# A nanobody against a homeodomain-only protein

The starting design was a nanobody with no reliably predicted position on its target, homeodomain-only protein-like isoform X6 from Elasmobranchii. All structures and effects described here came from computation, not from experiment.

Target sequence: MEATALEPGAMHRGTAGNCDPLATLKADQIQLLEDNFARRRQPDASSLMLISAECGLTEEATALWFKQRNAKWRQSEGFPPESTSVKD

Starting nanobody: QVQLQESGGGLVQAGGSLRLSCAASGSSLSSYVVGWYRQAPGKEREFVAGITRRGYAVYADSVKGRFTISRDNDTVYLQMNSLKPEDTAVYYCAADRYTISSDEDEPAYWGQGTQVTVSS

In silico complex, binder last:
Amino acid sequence: MEATALEPGAMHRGTAGNCDPLATLKADQIQLLEDNFARRRQPDASSLMLISAECGLTEEATALWFKQRNAKWRQSEGFPPESTSVKD
Amino acid sequence: QVQLQESGGGLVQAGGSLRLSCAASGSSLSSYVVGWYRQAPGKEREFVAGITRRGYAVYADSVKGRFTISRDNDTVYLQMNSLKPEDTAVYYCAADRYTISSDEDEPAYWGQGTQVTVSS
């Protein structure tokens, strides 16, 4: 839909809650994200677009989720929380 | 196993329209993310449009505003309007429970492709 009628001048979508989009994930959003993570821990660009659309999240929020989830996965496997040496 | 079948490809003049369809044999597509991809000779396969299980559509920038993806339980459609010669390619549909992988991994079910040729 067009955003012309809902363009109040502020960039940010409502701030009635916290700005953390990951704090309000529903169970089905989490399941979908986890299923995709199990399939591929680093989705490519078109996959990220599709996951974001399915979850109703921005691509930025989705990418953040995968970053945080990878860190947790690495920790559970005994790796450092973040590694710059691993590419898919 | 899901077997996908595309239809609706063909030859069309620039500015014209085509509608592609993608259907699964013996299964509904309602549990699948479905996407359209295309590959022109000498180029890599590129994403065109995708539709989530809930019907949310995503488009590559090159087709946004001209193409519309839609779905019902059994069939996914790609309406292609204002076609240009650069849209000439083999168009593939793909279905996956998760994301549609473009990698060599064992990810998605793919159709055999349908040729779309846009002449000037």

Residues are numbered sequentially along each chain, without an antibody numbering scheme. Every substitution was made in the nanobody, and each candidate was built from and compared with the running best.

## 1. Positions 52 and 102

Threonine 52 to proline in CDR2, with serine 102 to alanine in CDR3, increased predicted affinity. A defined pose emerged, in which Pro52 rested against target Glu54 and Ala102 made no lasting contact. Proline may have helped by stiffening the loop, although the two effects were not separated. Both substitutions entered the running best.

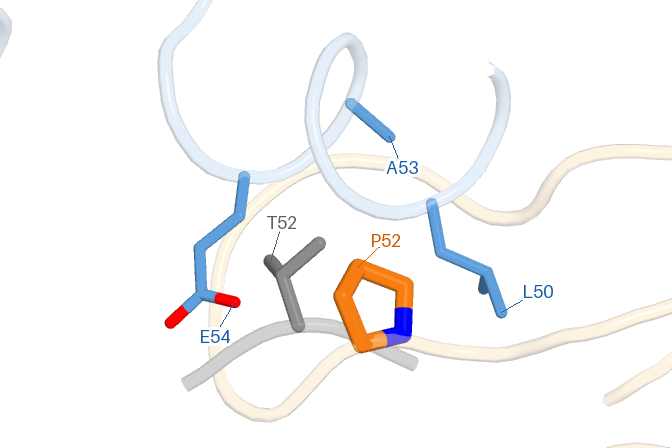
Threonine 52 to proline near target Leu50, Ala53 and Glu54, with the old side chain gray, the new one orange and target residues blue. Here and below, any dashes link polar atoms that lie close in one sampled model; the text goes by what most predictions agree on, which may be fewer bonds.

## 2. Positions 52 and 56

Predicted binding was far weaker with proline 52 to glutamate and tyrosine 56 to tryptophan, both in CDR2. Pro52 had lain against target Glu54 and Tyr56 had grazed target Ala53, but the candidate had no dependable pose. Repulsion between the glutamates was one plausible cause, and the larger ring another.

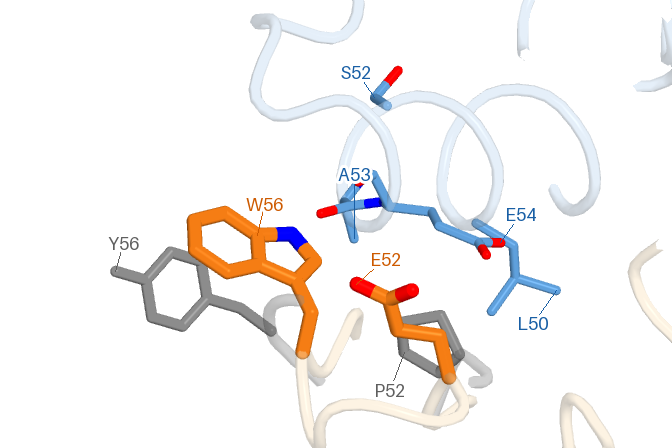
Proline 52 to glutamate and tyrosine 56 to tryptophan, overlaid on the earlier pose near target Leu50, Ala53 and Glu54.

## 3. Positions 53 and 99

Arginine 53 to tyrosine in CDR2 and threonine 99 to valine in CDR3 sharply decreased predicted affinity. Arg53 had formed a salt bridge with target Glu54, and Thr99 a hydrogen bond with target Ser47. Tyrosine lacks the charge and valine the hydroxyl, so either could explain why the pose became uncertain.

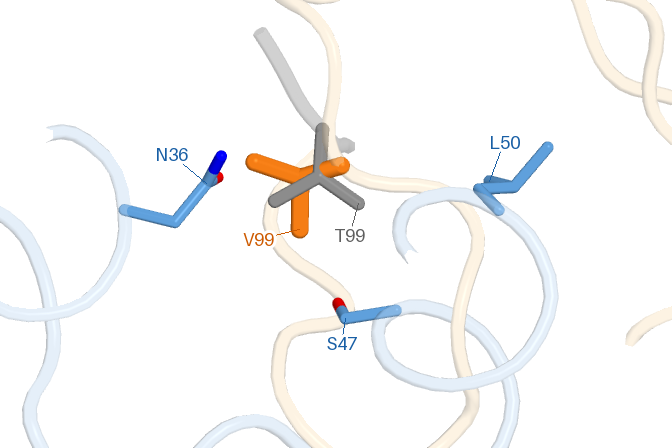
Threonine 99 to valine, overlaid on the earlier pose near target Asn36, Ser47 and Leu50.

## 4. Positions 53 and 55

With arginine 53 to lysine and glycine 55 to lysine in CDR2, the candidate was expected to be a much weaker binder. No reliable pose remained. Lysine kept the charge at 53 but may have paired less well with target Glu54. Alternatively, the loop may not have tolerated a long side chain where Gly55 had skimmed target Ala53.

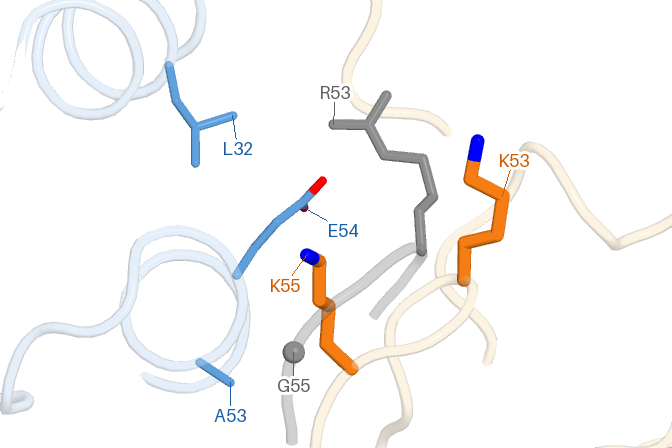
Arginine 53 to lysine and glycine 55 to lysine, overlaid on the earlier pose near target Leu32, Ala53 and Glu54.

## 5. Positions 52 and 97

Proline 52 to threonine in CDR2, paired with arginine 97 to aspartate in CDR3, made predicted binding far weaker. The pose was again unresolved. The reversion removed the ring that had met target Glu54. Arg97 had no persistent target contact, though reversing its charge could have acted indirectly.

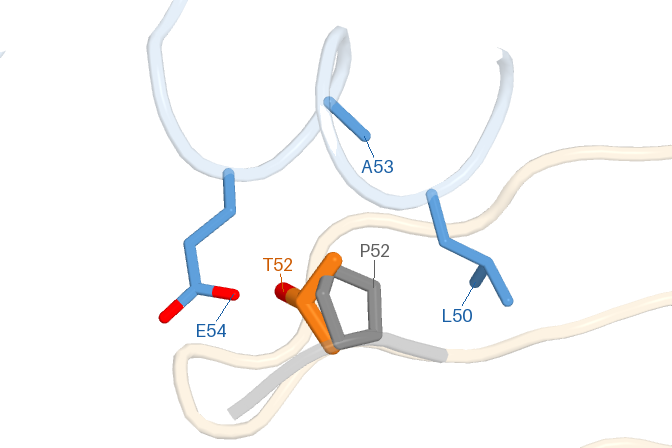
Proline 52 to threonine, overlaid on the earlier pose near target Leu50, Ala53 and Glu54.

## 6. Positions 51 and 58

Predicted affinity decreased steeply after isoleucine 51 to tyrosine and valine 58 to tyrosine in CDR2. Val58 had nestled against target Met49 and Leu50, with Ile51 just reaching the latter. The candidate could not be placed with confidence, perhaps because aromatic rings crowded this nonpolar patch.

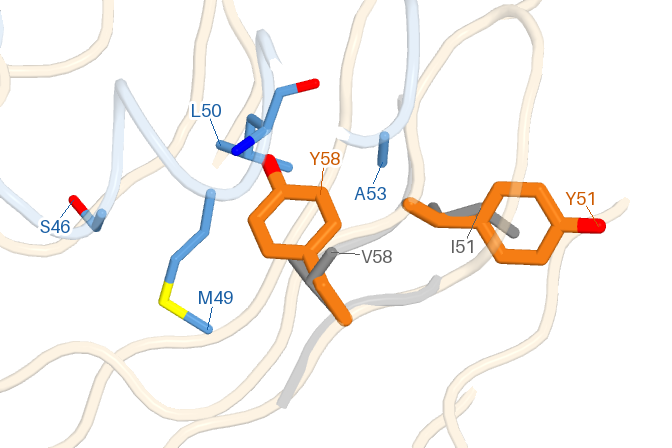
Isoleucine 51 to tyrosine and valine 58 to tyrosine, overlaid on the earlier pose near target Met49, Leu50 and Ala53.

## 7. Positions 53 and 101

Arginine 53 to glutamine in CDR2 and serine 101 to arginine in CDR3 gave weaker predicted binding. Neutral glutamine could not form the salt bridge to target Glu54, while the new arginine put a positive charge where Ser101 had brushed target Arg40. Either might have left the pose in doubt.

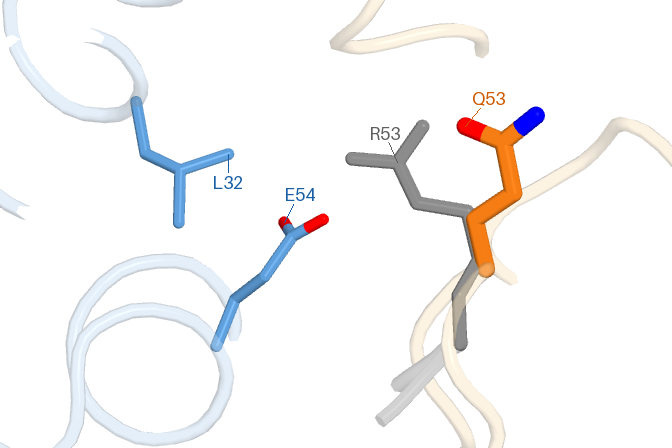
Arginine 53 to glutamine near target Leu32 and Glu54.

## 8. Position 98

Tyrosine 98 to lysine, alone in CDR3, greatly decreased predicted affinity. The tyrosine had leaned on target Arg39, whereas the lysine variant found no convincing pose. Trading that packing for a like charge beside the arginine was a likely reason.

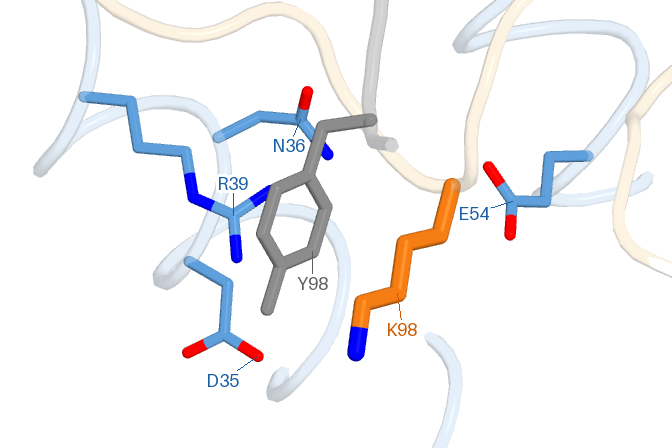
Tyrosine 98 to lysine near target Asp35, Asn36 and Arg39.

## 9. Positions 50 and 54

A much weaker binder was expected from glycine 50 to glutamate and arginine 54 to glycine in CDR2. Gly50 had lightly touched target Leu50, and Arg54 had lain along target Glu54. Adding a carboxylate beside a nonpolar residue, or removing a positive side chain beside an acidic one, could each account for the loss of a defined pose.

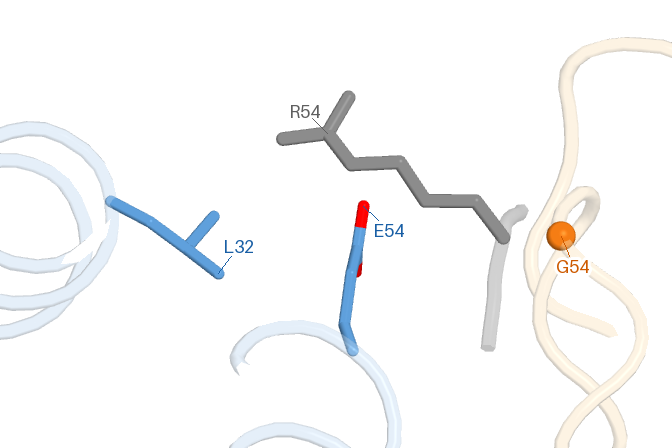
Arginine 54 to glycine, overlaid on the earlier pose near target Leu32 and Glu54.

## 10. Positions 52 and 99

Predicted binding was weaker with proline 52 to threonine in CDR2 and threonine 99 to tyrosine in CDR3. Both replaced residues had met the target, Pro52 at Glu54 and Thr99 at Ser47, and the new pose was unreliable. Tyrosine retained a hydroxyl but perhaps held it too far out to bond with the serine, and the loss of proline may also have counted.

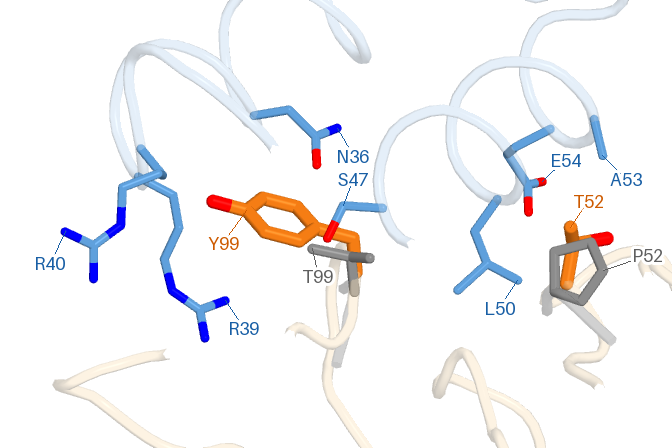
Threonine 99 to tyrosine and proline 52 to threonine near target Arg39, Ser47, Leu50 and Glu54.

## 11. Positions 58 and 59

Valine 58 to tyrosine and tyrosine 59 to phenylalanine in CDR2 caused a large decrease in predicted affinity. No trustworthy pose was found. Tyr59 had only skirted target Met49 and lost just a hydroxyl. Suspicion therefore fell on the bulk added at 58 against target Met49 and Leu50, as in candidate 6, though that change was never tested alone.

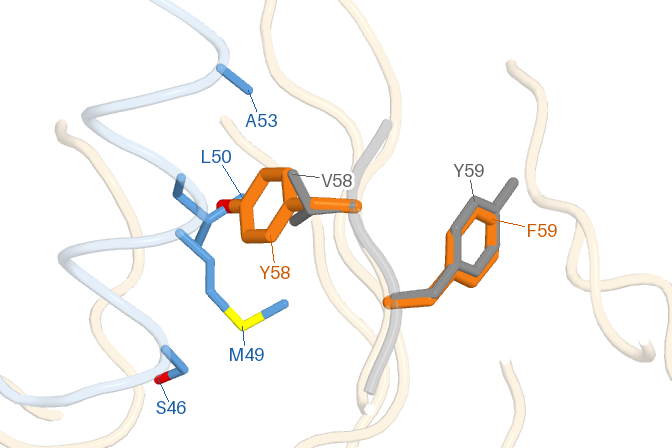
Valine 58 to tyrosine and tyrosine 59 to phenylalanine, overlaid on the earlier pose near target Ser46, Met49 and Leu50.

## 12. Position 98

Tyrosine 98 to valine in CDR3 made predicted binding far stronger. Valine kept the packing against target Arg39 and also met target Asn36. Elsewhere, the binder's Glu106 lost its salt bridge to Arg39, but framework Tyr37 gained a hydrogen bond to target Ser46, the Ala102 backbone bonded to target Asp44, and Pro52 reached target Leu50. The compact side chain apparently let the whole nanobody seat better. This candidate became the running best.

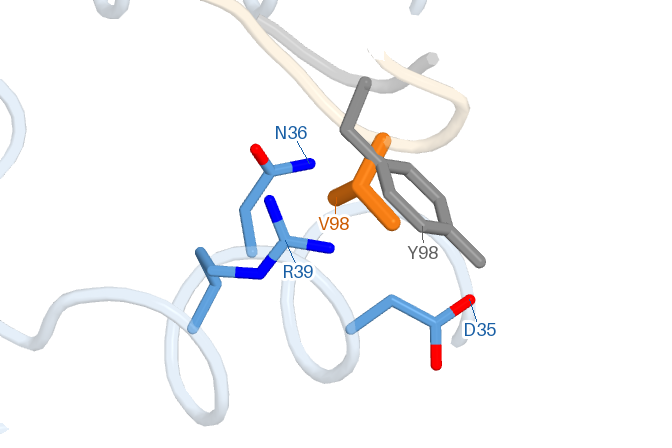
Tyrosine 98 to valine near target Asp35, Asn36 and Arg39.

## 13. Position 50

After glycine 50 to tyrosine in CDR2, predicted affinity decreased sharply. Glycine had made only glancing contact with target Leu50, and its replacement left no credible pose. Together with the earlier glutamate variant, this suggested little room for a large side chain.

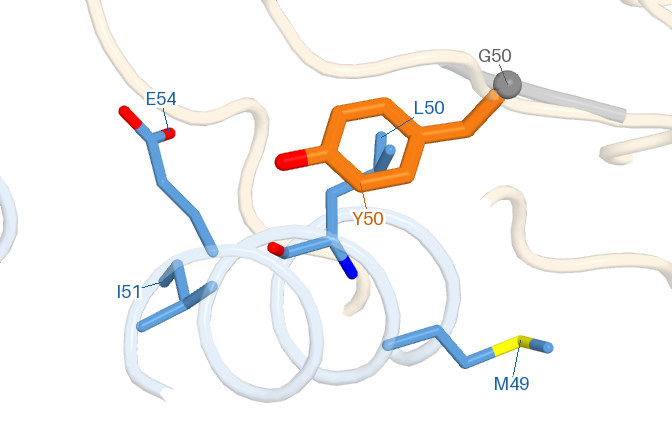
Glycine 50 to tyrosine, overlaid on the earlier pose near target Met49, Leu50 and Ile51.

## 14. Positions 56 and 98

The candidate combining tyrosine 56 to isoleucine in CDR2 with valine 98 to tyrosine in CDR3 was expected to be a far weaker binder. Ile56 only grazed target Ala53, where tyrosine had packed. Tyr98 still met target Arg39 but lay against Asp35 instead of Asn36, and Pro52 left target Leu50. New contacts from the Arg53 backbone to target Glu54 and from Thr99 to target Ile51 apparently did not compensate.

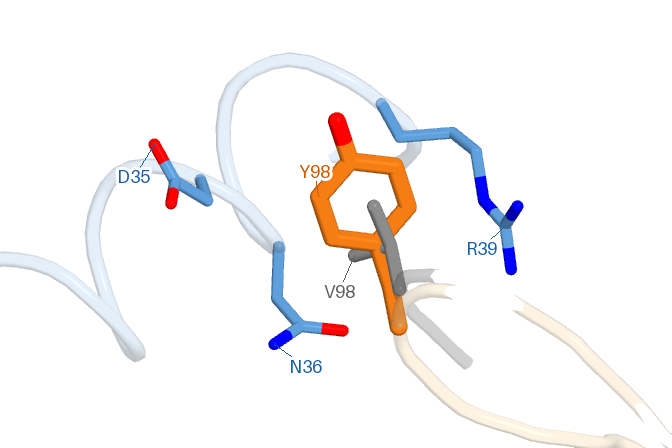
Valine 98 to tyrosine near target Asp35, Asn36 and Arg39.

## 15. Position 98

Valine 98 to phenylalanine in CDR3 decreased predicted affinity. Like tyrosine, the ring contacted target Asp35 and Arg39 rather than Asn36. Thr99 gained contacts with target Ser47 and Ile51, and Pro52 with target Ala53. However, Pro52 and Ile100 both left target Leu50, and Tyr37 lost its bond to target Ser46. Because phenylalanine has no hydroxyl, aromatic bulk itself seemed to shift the interface.

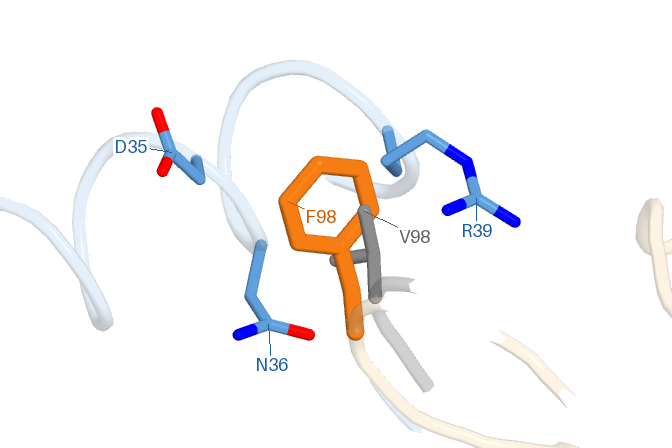
Valine 98 to phenylalanine near target Asp35, Asn36 and Arg39.

## 16. Position 55

Predicted binding was much weaker with glycine 55 to serine in CDR2. The contacts did not readily explain this. Serine turned a faint touch on target Ala53 into a hydrogen bond to its backbone, Ser101 bonded to target Asp44, and Pro107 packed against target Arg39. Pro52 did lose target Leu50, so the loop may have needed a backbone shape that glycine adopts most easily.

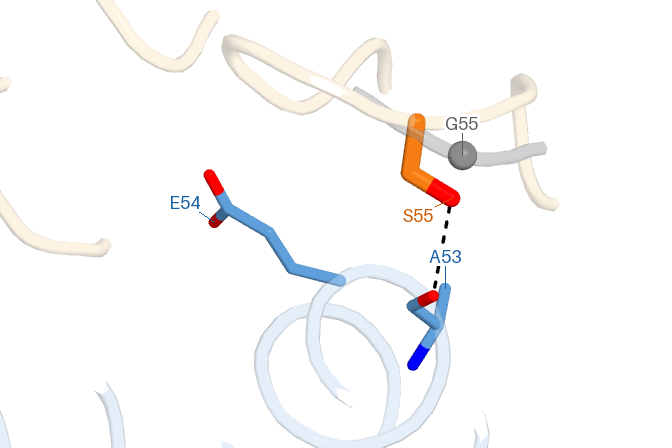
Glycine 55 to serine near target Ala53 and Glu54.

## 17. Positions 56 and 106

Tyrosine 56 to aspartate in CDR2 and glutamate 106 to tyrosine in CDR3 increased predicted affinity. Asp56 gave up most of the packing against target Ala53. Glu106 had rested on target Arg40, whereas Tyr106 lay against both Arg39 and Arg40 and hydrogen-bonded to Arg39. Ser101 also bonded to target Asp44. Aromatic rings pack well against arginine, making Tyr106 the likelier contributor, though neither substitution was isolated. Both were kept.

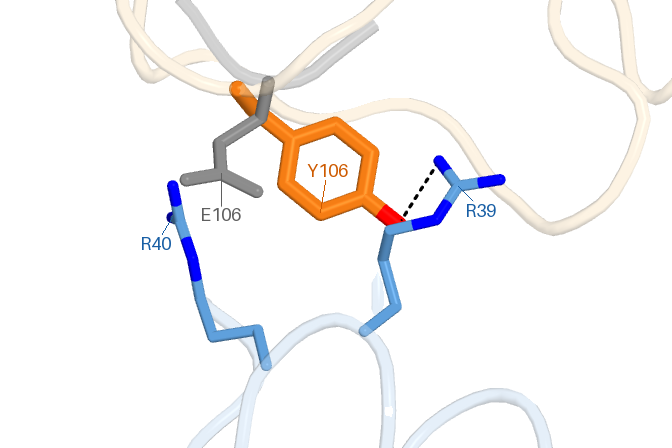
Glutamate 106 to tyrosine near target Arg39 and Arg40.

## What the target wants from a binder

Candidate 17 was the best overall, carrying Pro52, Asp56, Val98, Ala102 and Tyr106. Its predicted binding was far stronger than that of the starting design, although the modelled interface was only moderately certain.

Final nanobody: QVQLQESGGGLVQAGGSLRLSCAASGSSLSSYVVGWYRQAPGKEREFVAGIPRRGDAVYADSVKGRFTISRDNDTVYLQMNSLKPEDTAVYYCAADRVTISADEDYPAYWGQGTQVTVSS

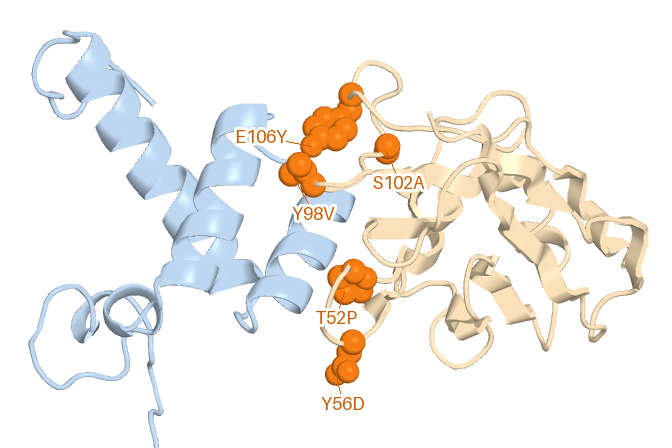
The final complex, with the target pale blue, the binder pale orange and side chains differing from the start as orange spheres.

Around the target's helical Met49 and Leu50, the predictions favored a close nonpolar fit, supplied by the binder's Val33, Phe47, Pro52, Val58 and Ile100, with Tyr37 hydrogen-bonding to neighboring target Ser46. Acidic target residues were met by CDR2 arginines, Arg53 pairing with Glu54 and Arg54 with Asp28.

At target Arg39 and Arg40, the favored design offered the binder's Asp96 and Asp103 as their respective salt-bridge partners, Tyr106 across both, and Pro107 against Arg39. Ser101 and the Ala102 backbone bonded to target Asp44. The clearest preference was for compact, nonpolar valine at binder position 98, against target Asn36 and Arg39.

The predictions argued against lysine or an aromatic ring at 98, and for keeping glycine at 50 and 55. On the less certain evidence of paired substitutions, they also favored retaining Pro52, Arg53, Arg54, Val58 and Thr99. An added hydrogen bond did not ensure stronger predicted binding, and changes that drew Pro52 away from target Leu50 consistently fared worse.